Antibody variants against a bacterial OB-fold protein

The target is an OB-fold nucleic acid binding domain-containing protein from Bacteria; the sequence used may be one domain of it. OB folds are small β-barrels that commonly bind single-stranded nucleic acid.

Target sequence: MFIQIDQLKRIRTKNGQNMAFITLNDGLNNLDGVVFPDAYKKFEIYLNKTDTLIVKGKFEYRNNKKQLIINQIESVASFESNKLA

The site lies mainly on the strands, with a short helical stretch beside them. Basic residues K42, K58, R62 and K66 share it with acidic D38 and E60, while F36, Y61 and I69 offer aromatic or greasy surface. T13 and N15 form a polar edge.

The binder is an antibody Fv, with a heavy chain (VH) and a light chain (VL).

Starting design: VH: DVQLQESGPSLVKPSQTLSLTCSVTGDSITGDYWSWIRKFPGNRLEYMGYVYDDEYIYYNPSLKSRISITRDTSKNQYYLDLNSVTTEDTATYYCANTDDGYWGQGTLVTVSA VL: DIVLTQSPATLSVTPGNSVSLSCRASQSVESSLHWYQQKSHESPRLLIKYASTRMSGIPSRFSGSGSGTDFTLSINSVETEDFGMYFCQQHLRLPYTFGGGTKLEIK

Modelled complex:
């Protein structure tokens, strides 16, 4: 999924780990997404960019809220560079 | 080549805690959903819960006062504890990543006096 | 909880014939519906995810269709290795739930 970050809220958990809640924009609609600590550690560098991103994850309803649980993030620039190597 | 293997006792007495381990090989357990599912006699399947991350865990409300699911990323293992068991908890217990279709072989746990 | 009703409970078929298995959800699960096969003494095998996406290694005679509340698993030209139990599972709304299963057996 190609997206831009509209809003990013970083949270430090009680166990001292970092995570993020994100409002995502796919060009037409806003989505609510979350990057839990495991994924945050792996992909936080992409969250600091204004680039269009490629994200993967799973949609889930919990407590009447639909969220995208993000487990992979890549920038379009990083994707293109890897393809050319 | 992700493989899941359940281990733990096959017989537990009523009122005790059922404790199971799932050992995962072939990939890291970080950043993904790791579930416990049980199959009762009569082929009824029940989704018990998952650990996605230490900060994002789900327990089926039918079990929430009795169930705990935890993980140890250094051992690449995750665990089920089910407290205060009765004979109604007799089932085959599976560890699984259901979105990717990885299941352990299942372990029959009998609760009997 | 979302109830998944599978029908028929048992389906007898001669190898070579085609069959369809039904799964109906008590409320919309969108496309978040998986199909599993489970043979005797084996773990469940994921056949189809997200209603219609066939897993790698699953024969092309298996296909899934549907969205919302009504879903179908189709098996064209059933082979002897296909006999066993088939379960649907929804994974949109917690708690995730399974259907009661359809037993596919030789006629």
């Amino acid at each position: 999924m190609f997206i831009q970050i509209d809003q990013l809220k970083r949270i430090r958990t009680k166990n001292g780990q970092n995570m993020a809640f994100i409002t995502l924009n796919d060009g037409l609609n806003n989505l609510d997404g979350v990057v839990f600590p495991d994924a945050y550690k792996k992909f936080e560098i992409y969250l600091n960019k204004t680039d269009t991103l490629i994200v993967k994850g799973k949609f889930e309803y919990r407590n009447n809220k639909k969220q995208l649980i993000i487990n992979q993030i890549e920038s379009v620039a990083s994707f293109e560079s890897n393809k050319l190597a | 080549d992700v493989q899941l293997q359940e281990s733990g006792p096959s017989l537990v007495k009523p009122s005790q805690t059922l404790s199971l381990t799932c050992s995962v090989t072939g990939d890291s357990i970080t950043g993904d959903y790791w579930s416990w599912i049980r199959k009762f006699p009569g082929n009824r399947l029940e989704y018990m819960g998952y650990v996605y991350d230490d900060e994002y865990i789900y327990y089926n409300p039918s079990l929430k006062s009795r169930i705990s699911i935890t993980r140890d990323t250094s051992k690449n293992q995750y665990y089920l504890d089910l407290n205060s068991v009765t004979t109604e908890d007799t089932a085959t217990y599976y560890c699984a990543n259901t979105d990717d279709g990885y299941w352990g072989q299942g372990t029959l746990v009998t609760v009997s006096a | 909880d979302i109830v998944l009703t599978q029908s028929p409970a048992t389906l007898s078929v001669t190898p070579g014939n085609s069959v369809s298995l039904s799964c109906r959800a008590s409320q919309s699960v969108e496309s978040s519906l998986h199909w599993y096969q489970q043979k005797s003494h084996e773990s469940p095998r994921l056949l189809i995810k997200y209603a219609s996406t066939r897993m790698s290694g699953i024969p092309s005679r298996f296909s899934g269709s549907g969205s919302g509340t009504d879903f179908t698993l189709s098996i064209n030209s059933v082979e002897t290795e296909d006999f066993g139990m088939y379960f649907c599972q929804q994974h949109l709304r917690l708690p995730y739930t399974f259907g009661g299963g359809t037993k596919l057996e030789i006629k």

Each chain is numbered sequentially, so positions may differ from standard antibody schemes. VH lies over D38, F36 and I69, and VL covers Y61 and K66; both reach K58 and E60. Every structure and every outcome here is computed, and nothing has been measured. The starting design is the first "current lead", and each variant is compared with the lead of its moment.

1. The first variant carries one replacement, VH Y50L, in CDR-H2. Y50 rests against the target's E60 and hydrogen-bonds to it. The variant is a poorer predicted binder, so the starting design remains the current lead. The model gives no trustworthy placement for L50, so its contacts cannot be read. A likely reason is that leucine's side chain cannot hydrogen-bond to a charged residue such as E60.

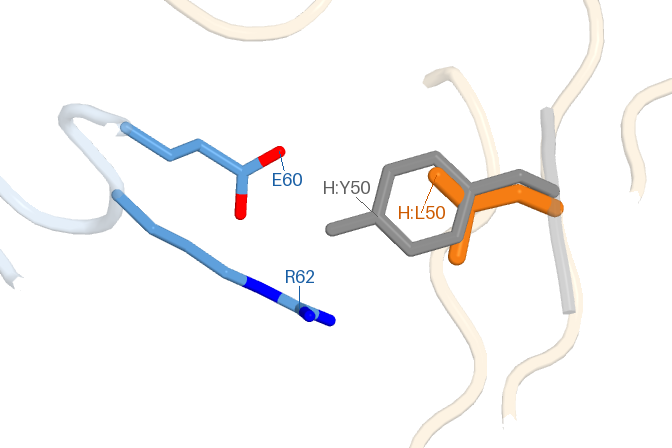
VH Y50L laid onto the earlier design's pose, near target residues E60 and R62, with the old side chain gray, the new one orange and the target blue. Dashes in these pictures mark polar contacts in a single prediction; a bond that most other predictions lack is treated as absent in the text.

2. The next replacement is VL Y50F, in CDR-L2. Y50 has only marginal contact with the target's K58. The predicted effect is negative, and the lead is unchanged. F50 has no reliable modelled position. The replacement removes just a hydroxyl, which perhaps matters near a lysine, but so slight a contact does not by itself explain the result.

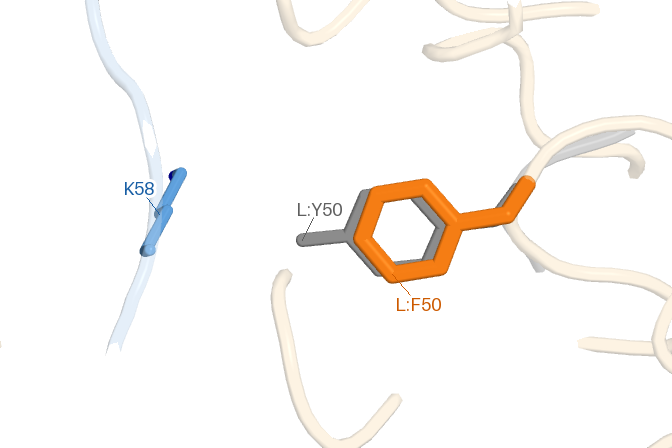
VL Y50F laid onto the earlier design's pose, beside target residue K58.

3. VH I57T changes a CDR-H2 residue whose backbone, not its side chain, hydrogen-bonds to the target's R62. Predicted affinity decreases, and the starting design stays in front. No dependable contacts are available for T57. Threonine also has a backbone that could make this bond, so the contacts leave the result unexplained.

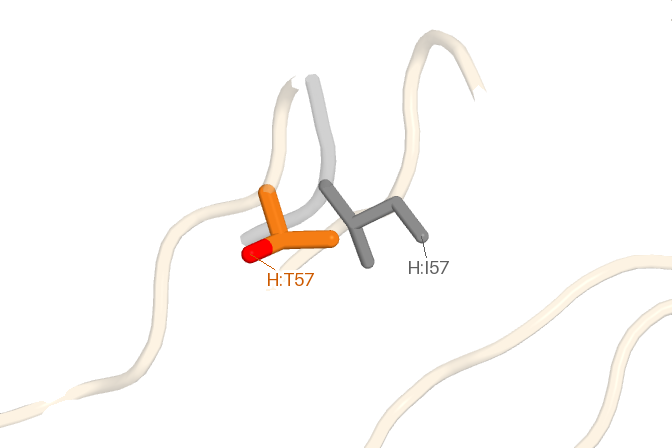
VH I57T, with no target residue close enough to be drawn.

4. Three replacements come together: VH Y56K in CDR-H2, with VL R93G and VL Y96W in CDR-L3. Y56 lies against the target's F36, R62 and I69 and hydrogen-bonds to E60. R93 lies against Y61, and Y96 hydrogen-bonds to K58 and E60. The variant comes out behind in the prediction and is not carried forward. None of the three new residues is placed with confidence. Y56K may hurt by trading an aromatic ring for a positive charge near R62, but the shares of the three cannot be separated.

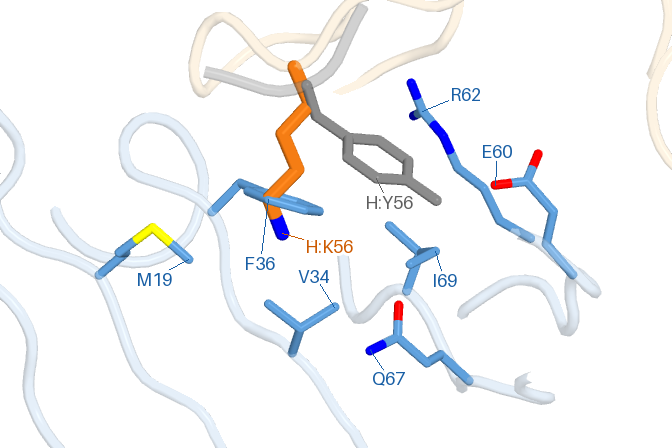
VH Y56K laid onto the earlier design's pose, among target residues including F36, E60, R62 and I69.

5. VH D99P is in CDR-H3, where D99 sits against the target's K58 and forms a salt bridge with it. This is a poorer predicted binder than the starting design, which remains the lead. The pose of P99 is too uncertain to interpret. Proline has no charge, so losing the attraction to K58 is the likely cost.

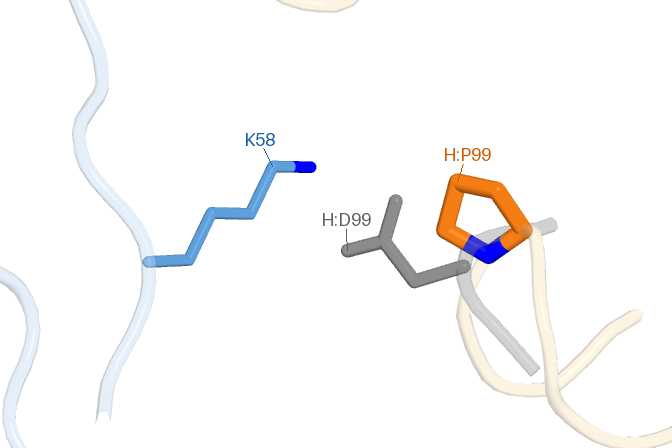
VH D99P laid onto the earlier design's pose, beside target residue K58.

6. VL L92N alters the middle of CDR-L3. L92 lies against the target's Y61, and the two residues also share a backbone-to-backbone hydrogen bond. The prediction puts the variant behind, and the lead does not change. N92 cannot be placed reliably. Asparagine is more polar than leucine, so it is probably a weaker partner for the ring of Y61.

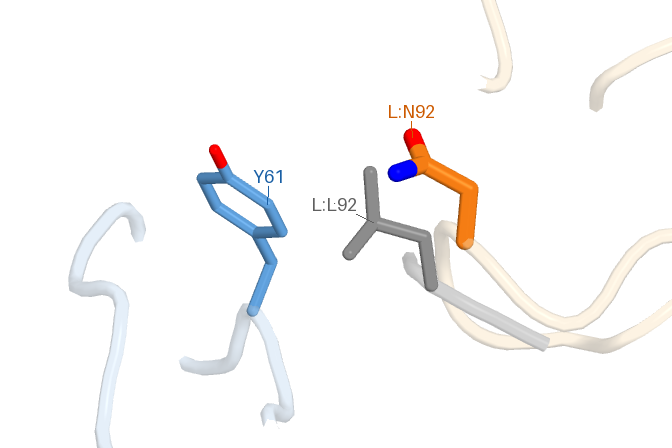
VL L92N beside target residue Y61.

7. VL E30S is in CDR-L1, where E30 makes a salt bridge with the target's K66. Predicted affinity decreases, leaving the starting design as the lead. The modelled position of S30 is not trustworthy. Serine is polar but uncharged, and the lost charge pairing with K66 is the likely reason.

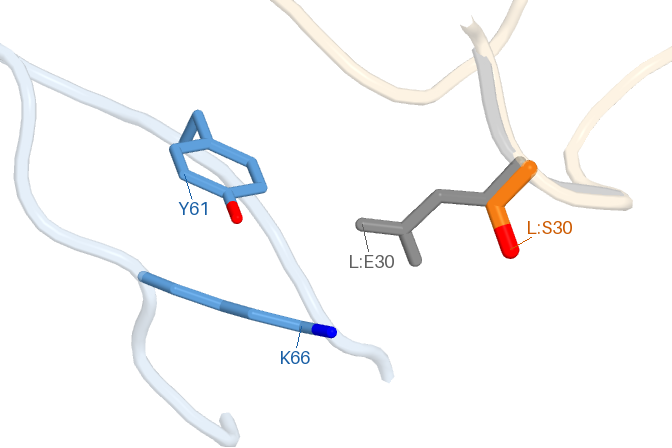
VL E30S laid onto the earlier design's pose, near target residues Y61 and K66.

8. This variant combines VH I57T with two CDR-L3 replacements, VL H91Q and VL R93Y. The backbone of I57 hydrogen-bonds to the target's R62, H91 sits against K58, and R93 lies along Y61. Against the current lead, the predicted effect is negative, and none of the three is kept. No secure contacts can be read for the new residues. I57T was also unfavorable alone in the prediction, so it may contribute here, but the variant does not show what H91Q or R93Y does.

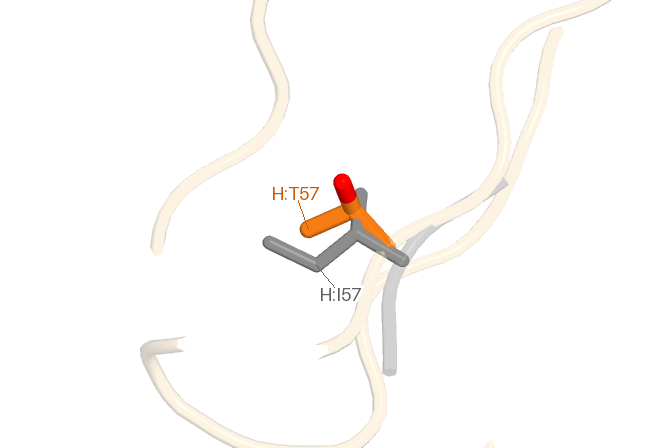
VH I57T laid onto the earlier design's pose, with no target residue close enough to be drawn.

9. VH D32N, in CDR-H1, is joined by VL R93Y and VL L94R, in CDR-L3. D32 has no steady target contact; R93 lies against the target's Y61, and L94 against E60 and R62. The variant is a better predicted binder and becomes the current lead, with all three replacements carried forward. N32 only grazes N71, and Y93 keeps the contact with Y61. R94 forms a salt bridge with E60, though it also sits near the like-charged R62. Elsewhere, VH Y33 gains a hydrogen bond to E60, while the backbone bond from VH I57 to R62 disappears. The new charge pairing with E60 is a plausible benefit, but the gain belongs to the three together.

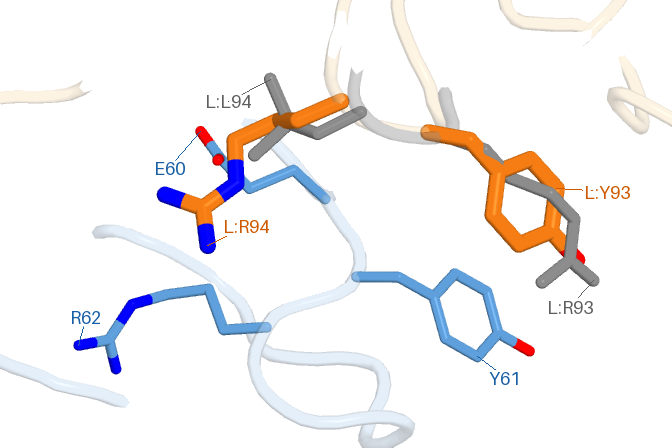
VL L94R and VL R93Y near target residues E60, Y61 and R62.

10. VL Y96R changes CDR-L3 again. In the current lead, Y96 hydrogen-bonds to the target's K58 and E60 and rests against K58. Predicted affinity increases, and the variant takes over as lead. This is not what the direct contacts suggest: R96 lies close to K58, a like charge, and the salt bridge between VL R94 and E60 is lost. VL Y50 does gain a hydrogen bond to K58, and R94 now lies against R62. Those shifts may compensate, but the contacts do not clearly account for the improvement.

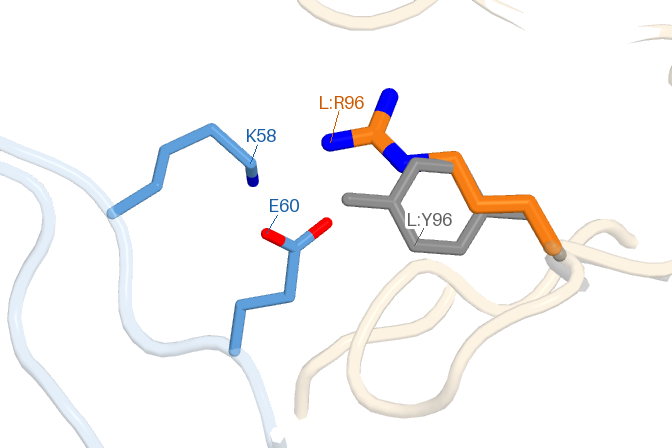
VL Y96R near target residues K58 and E60.

11. Three VH replacements are made at once: T30G in CDR-H1, with Y50I and Y52L in CDR-H2. T30 touches the target's D38 and hydrogen-bonds to K42, Y50 hydrogen-bonds to E60, and Y52 lies against F36 and I69. The variant falls far behind in the prediction, so the lead with VL R96 is retained. The new residues have no confident placement. None of their side chains can hydrogen-bond, and two aromatic rings are gone, which probably explains much of the loss. How much each replacement costs remains unknown.

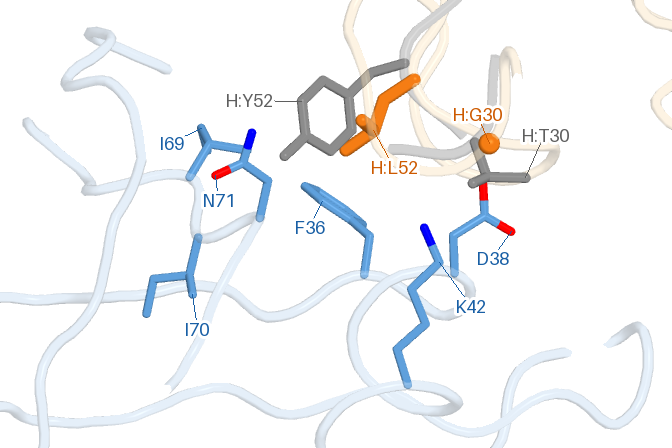
VH Y52L and VH T30G laid onto the earlier design's pose, among target residues including F36, D38, K42 and I69.

12. VL H91D is a single replacement in CDR-L3. H91 hydrogen-bonds to the target's K58 and rests against it. The variant comes out ahead in the prediction and becomes the current lead. D91 stays against K58 and now forms a salt bridge with it. Around it, VH Y56 gains contact with E60, while VH Y50 loses its hydrogen bond to the same residue. Placing a negative charge against a lysine is the likely reason for the gain.

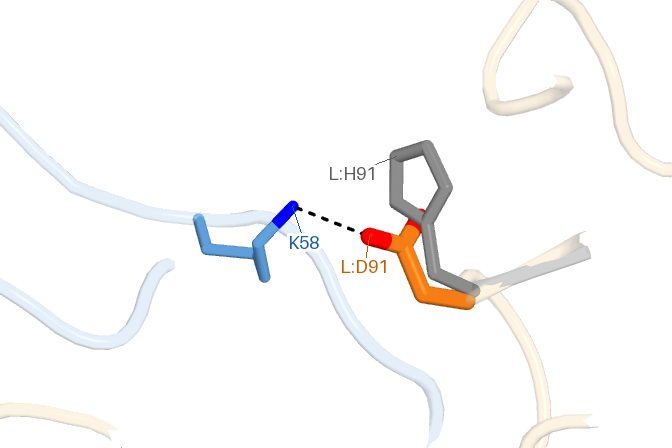
VL H91D beside target residue K58.

13. VL Y93R puts arginine back at a position where the starting design had it. In the current lead, Y93 lies against the target's Y61. This is a far poorer predicted binder, and Y93 is kept. R93 has no reliable pose. Arginine here now has R94 and R96 as close neighbors in the sequence, unlike in the starting design, so crowded positive charge, along with the lost aromatic ring, may explain the drop.

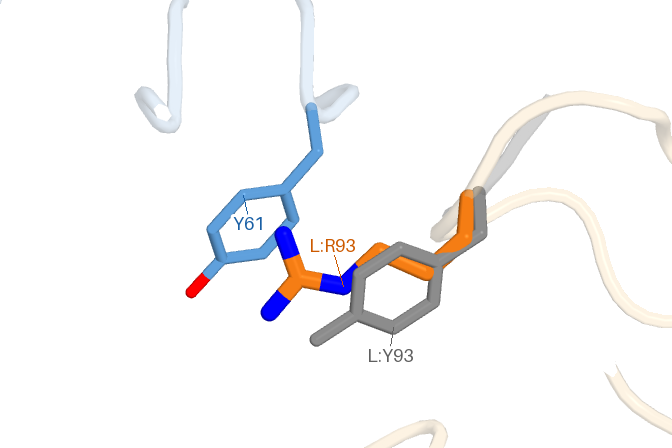
VL Y93R laid onto the earlier design's pose, beside target residue Y61.

14. VH Y50W and VH Y56T, both in CDR-H2, are combined with VL Y93V in CDR-L3. Y50 has only faint contact with the target's E60 in the current lead. Y56 lies against F36 and E60 and hydrogen-bonds to E60, while Y93 covers Y61. Predicted affinity decreases by a large margin, and the lead stands. The model does not settle on a credible position for any of the three. Threonine and valine are small and lack aromatic rings, so lost contact area is a likely cause, though the effects cannot be divided.

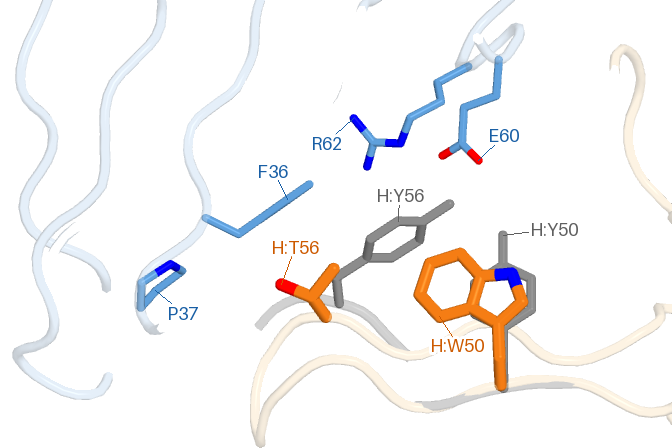
VH Y56T and VH Y50W laid onto the earlier design's pose, near target residues F36, P37, E60 and R62.

15. VH Y33F removes a hydroxyl in CDR-H1. Y33 lies against the target's K58 and E60 and hydrogen-bonds to E60. The predicted effect is essentially neutral, and the variant is not carried forward. F33 keeps its contact with K58 and adds I69, but loses the bond to E60. VH Y50 now hydrogen-bonds to E60 and VH Y52 to N71, which may offset that loss.

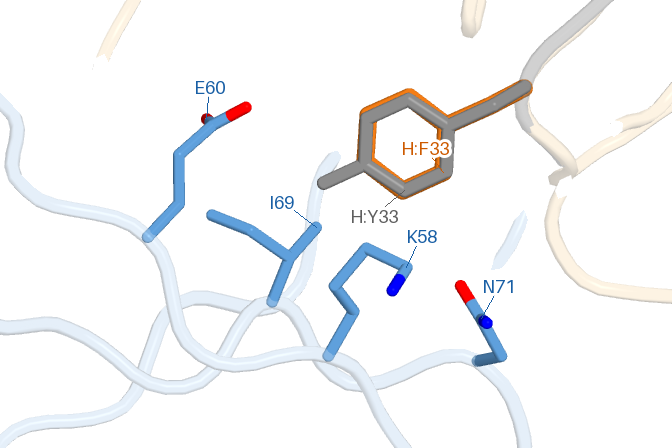
VH Y33F near target residues K58, E60, I69 and N71.

The overall best is therefore the variant from paragraph 12. It differs from the starting design by VH D32N and VL H91D, R93Y, L94R and Y96R, and it is a far better predicted binder than that design.

Final design: VH: DVQLQESGPSLVKPSQTLSLTCSVTGDSITGNYWSWIRKFPGNRLEYMGYVYDDEYIYYNPSLKSRISITRDTSKNQYYLDLNSVTTEDTATYYCANTDDGYWGQGTLVTVSA VL: DIVLTQSPATLSVTPGNSVSLSCRASQSVESSLHWYQQKSHESPRLLIKYASTRMSGIPSRFSGSGSGTDFTLSINSVETEDFGMYFCQQDLYRPRTFGGGTKLEIK

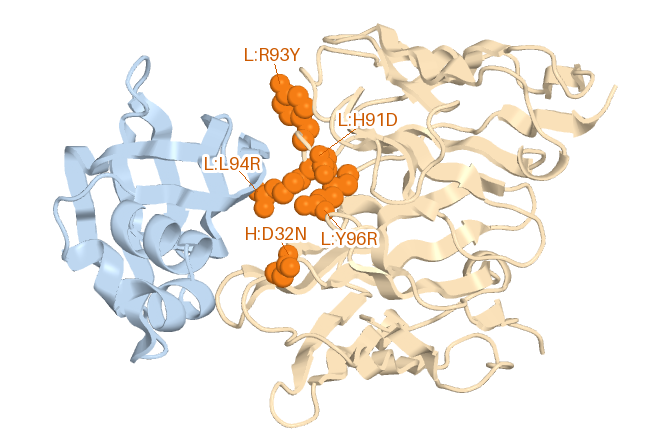
The whole final complex, with the target pale blue, the binder pale orange and the side chains that differ from the start shown as orange spheres.

What this target wants from a binder, as far as the predictions show, is first of all negative charge facing its lysines. They favor aspartate at VH 99 and VL 91, both against K58, and glutamate at VL 30 against K66. Uncharged replacements at VH 99 and VL 30 are each predicted to cost affinity.

Next come side chains suited to the aromatic and greasy surface. Leucine at VL 92 and tyrosine at VL 93 both cover Y61. Tyrosines at VH 52 and 56 cover F36, but they were replaced only in combinations, so their individual value is less certain. Tyrosine is also favored at VH 50, even though its contact with E60 comes and goes, and at VL 50. At VH 33, phenylalanine does about as well. Isoleucine at VH 57 is preferred to threonine for reasons the contacts do not reveal.

Arginine needs more care. It is favored at VL 96 despite lying near K58, and at VL 94 only as part of a combination, but adding it at VL 93 beside those two is strongly disfavored. That argues against treating extra positive charge as a general remedy on a site already rich in lysine and arginine.

Finally, VH D53 and R71 hold D38, and VH E55 reaches T13 and N15. These contacts persist from start to finish, but no variant tests them, so keeping them is a sensible default, not a demonstrated need.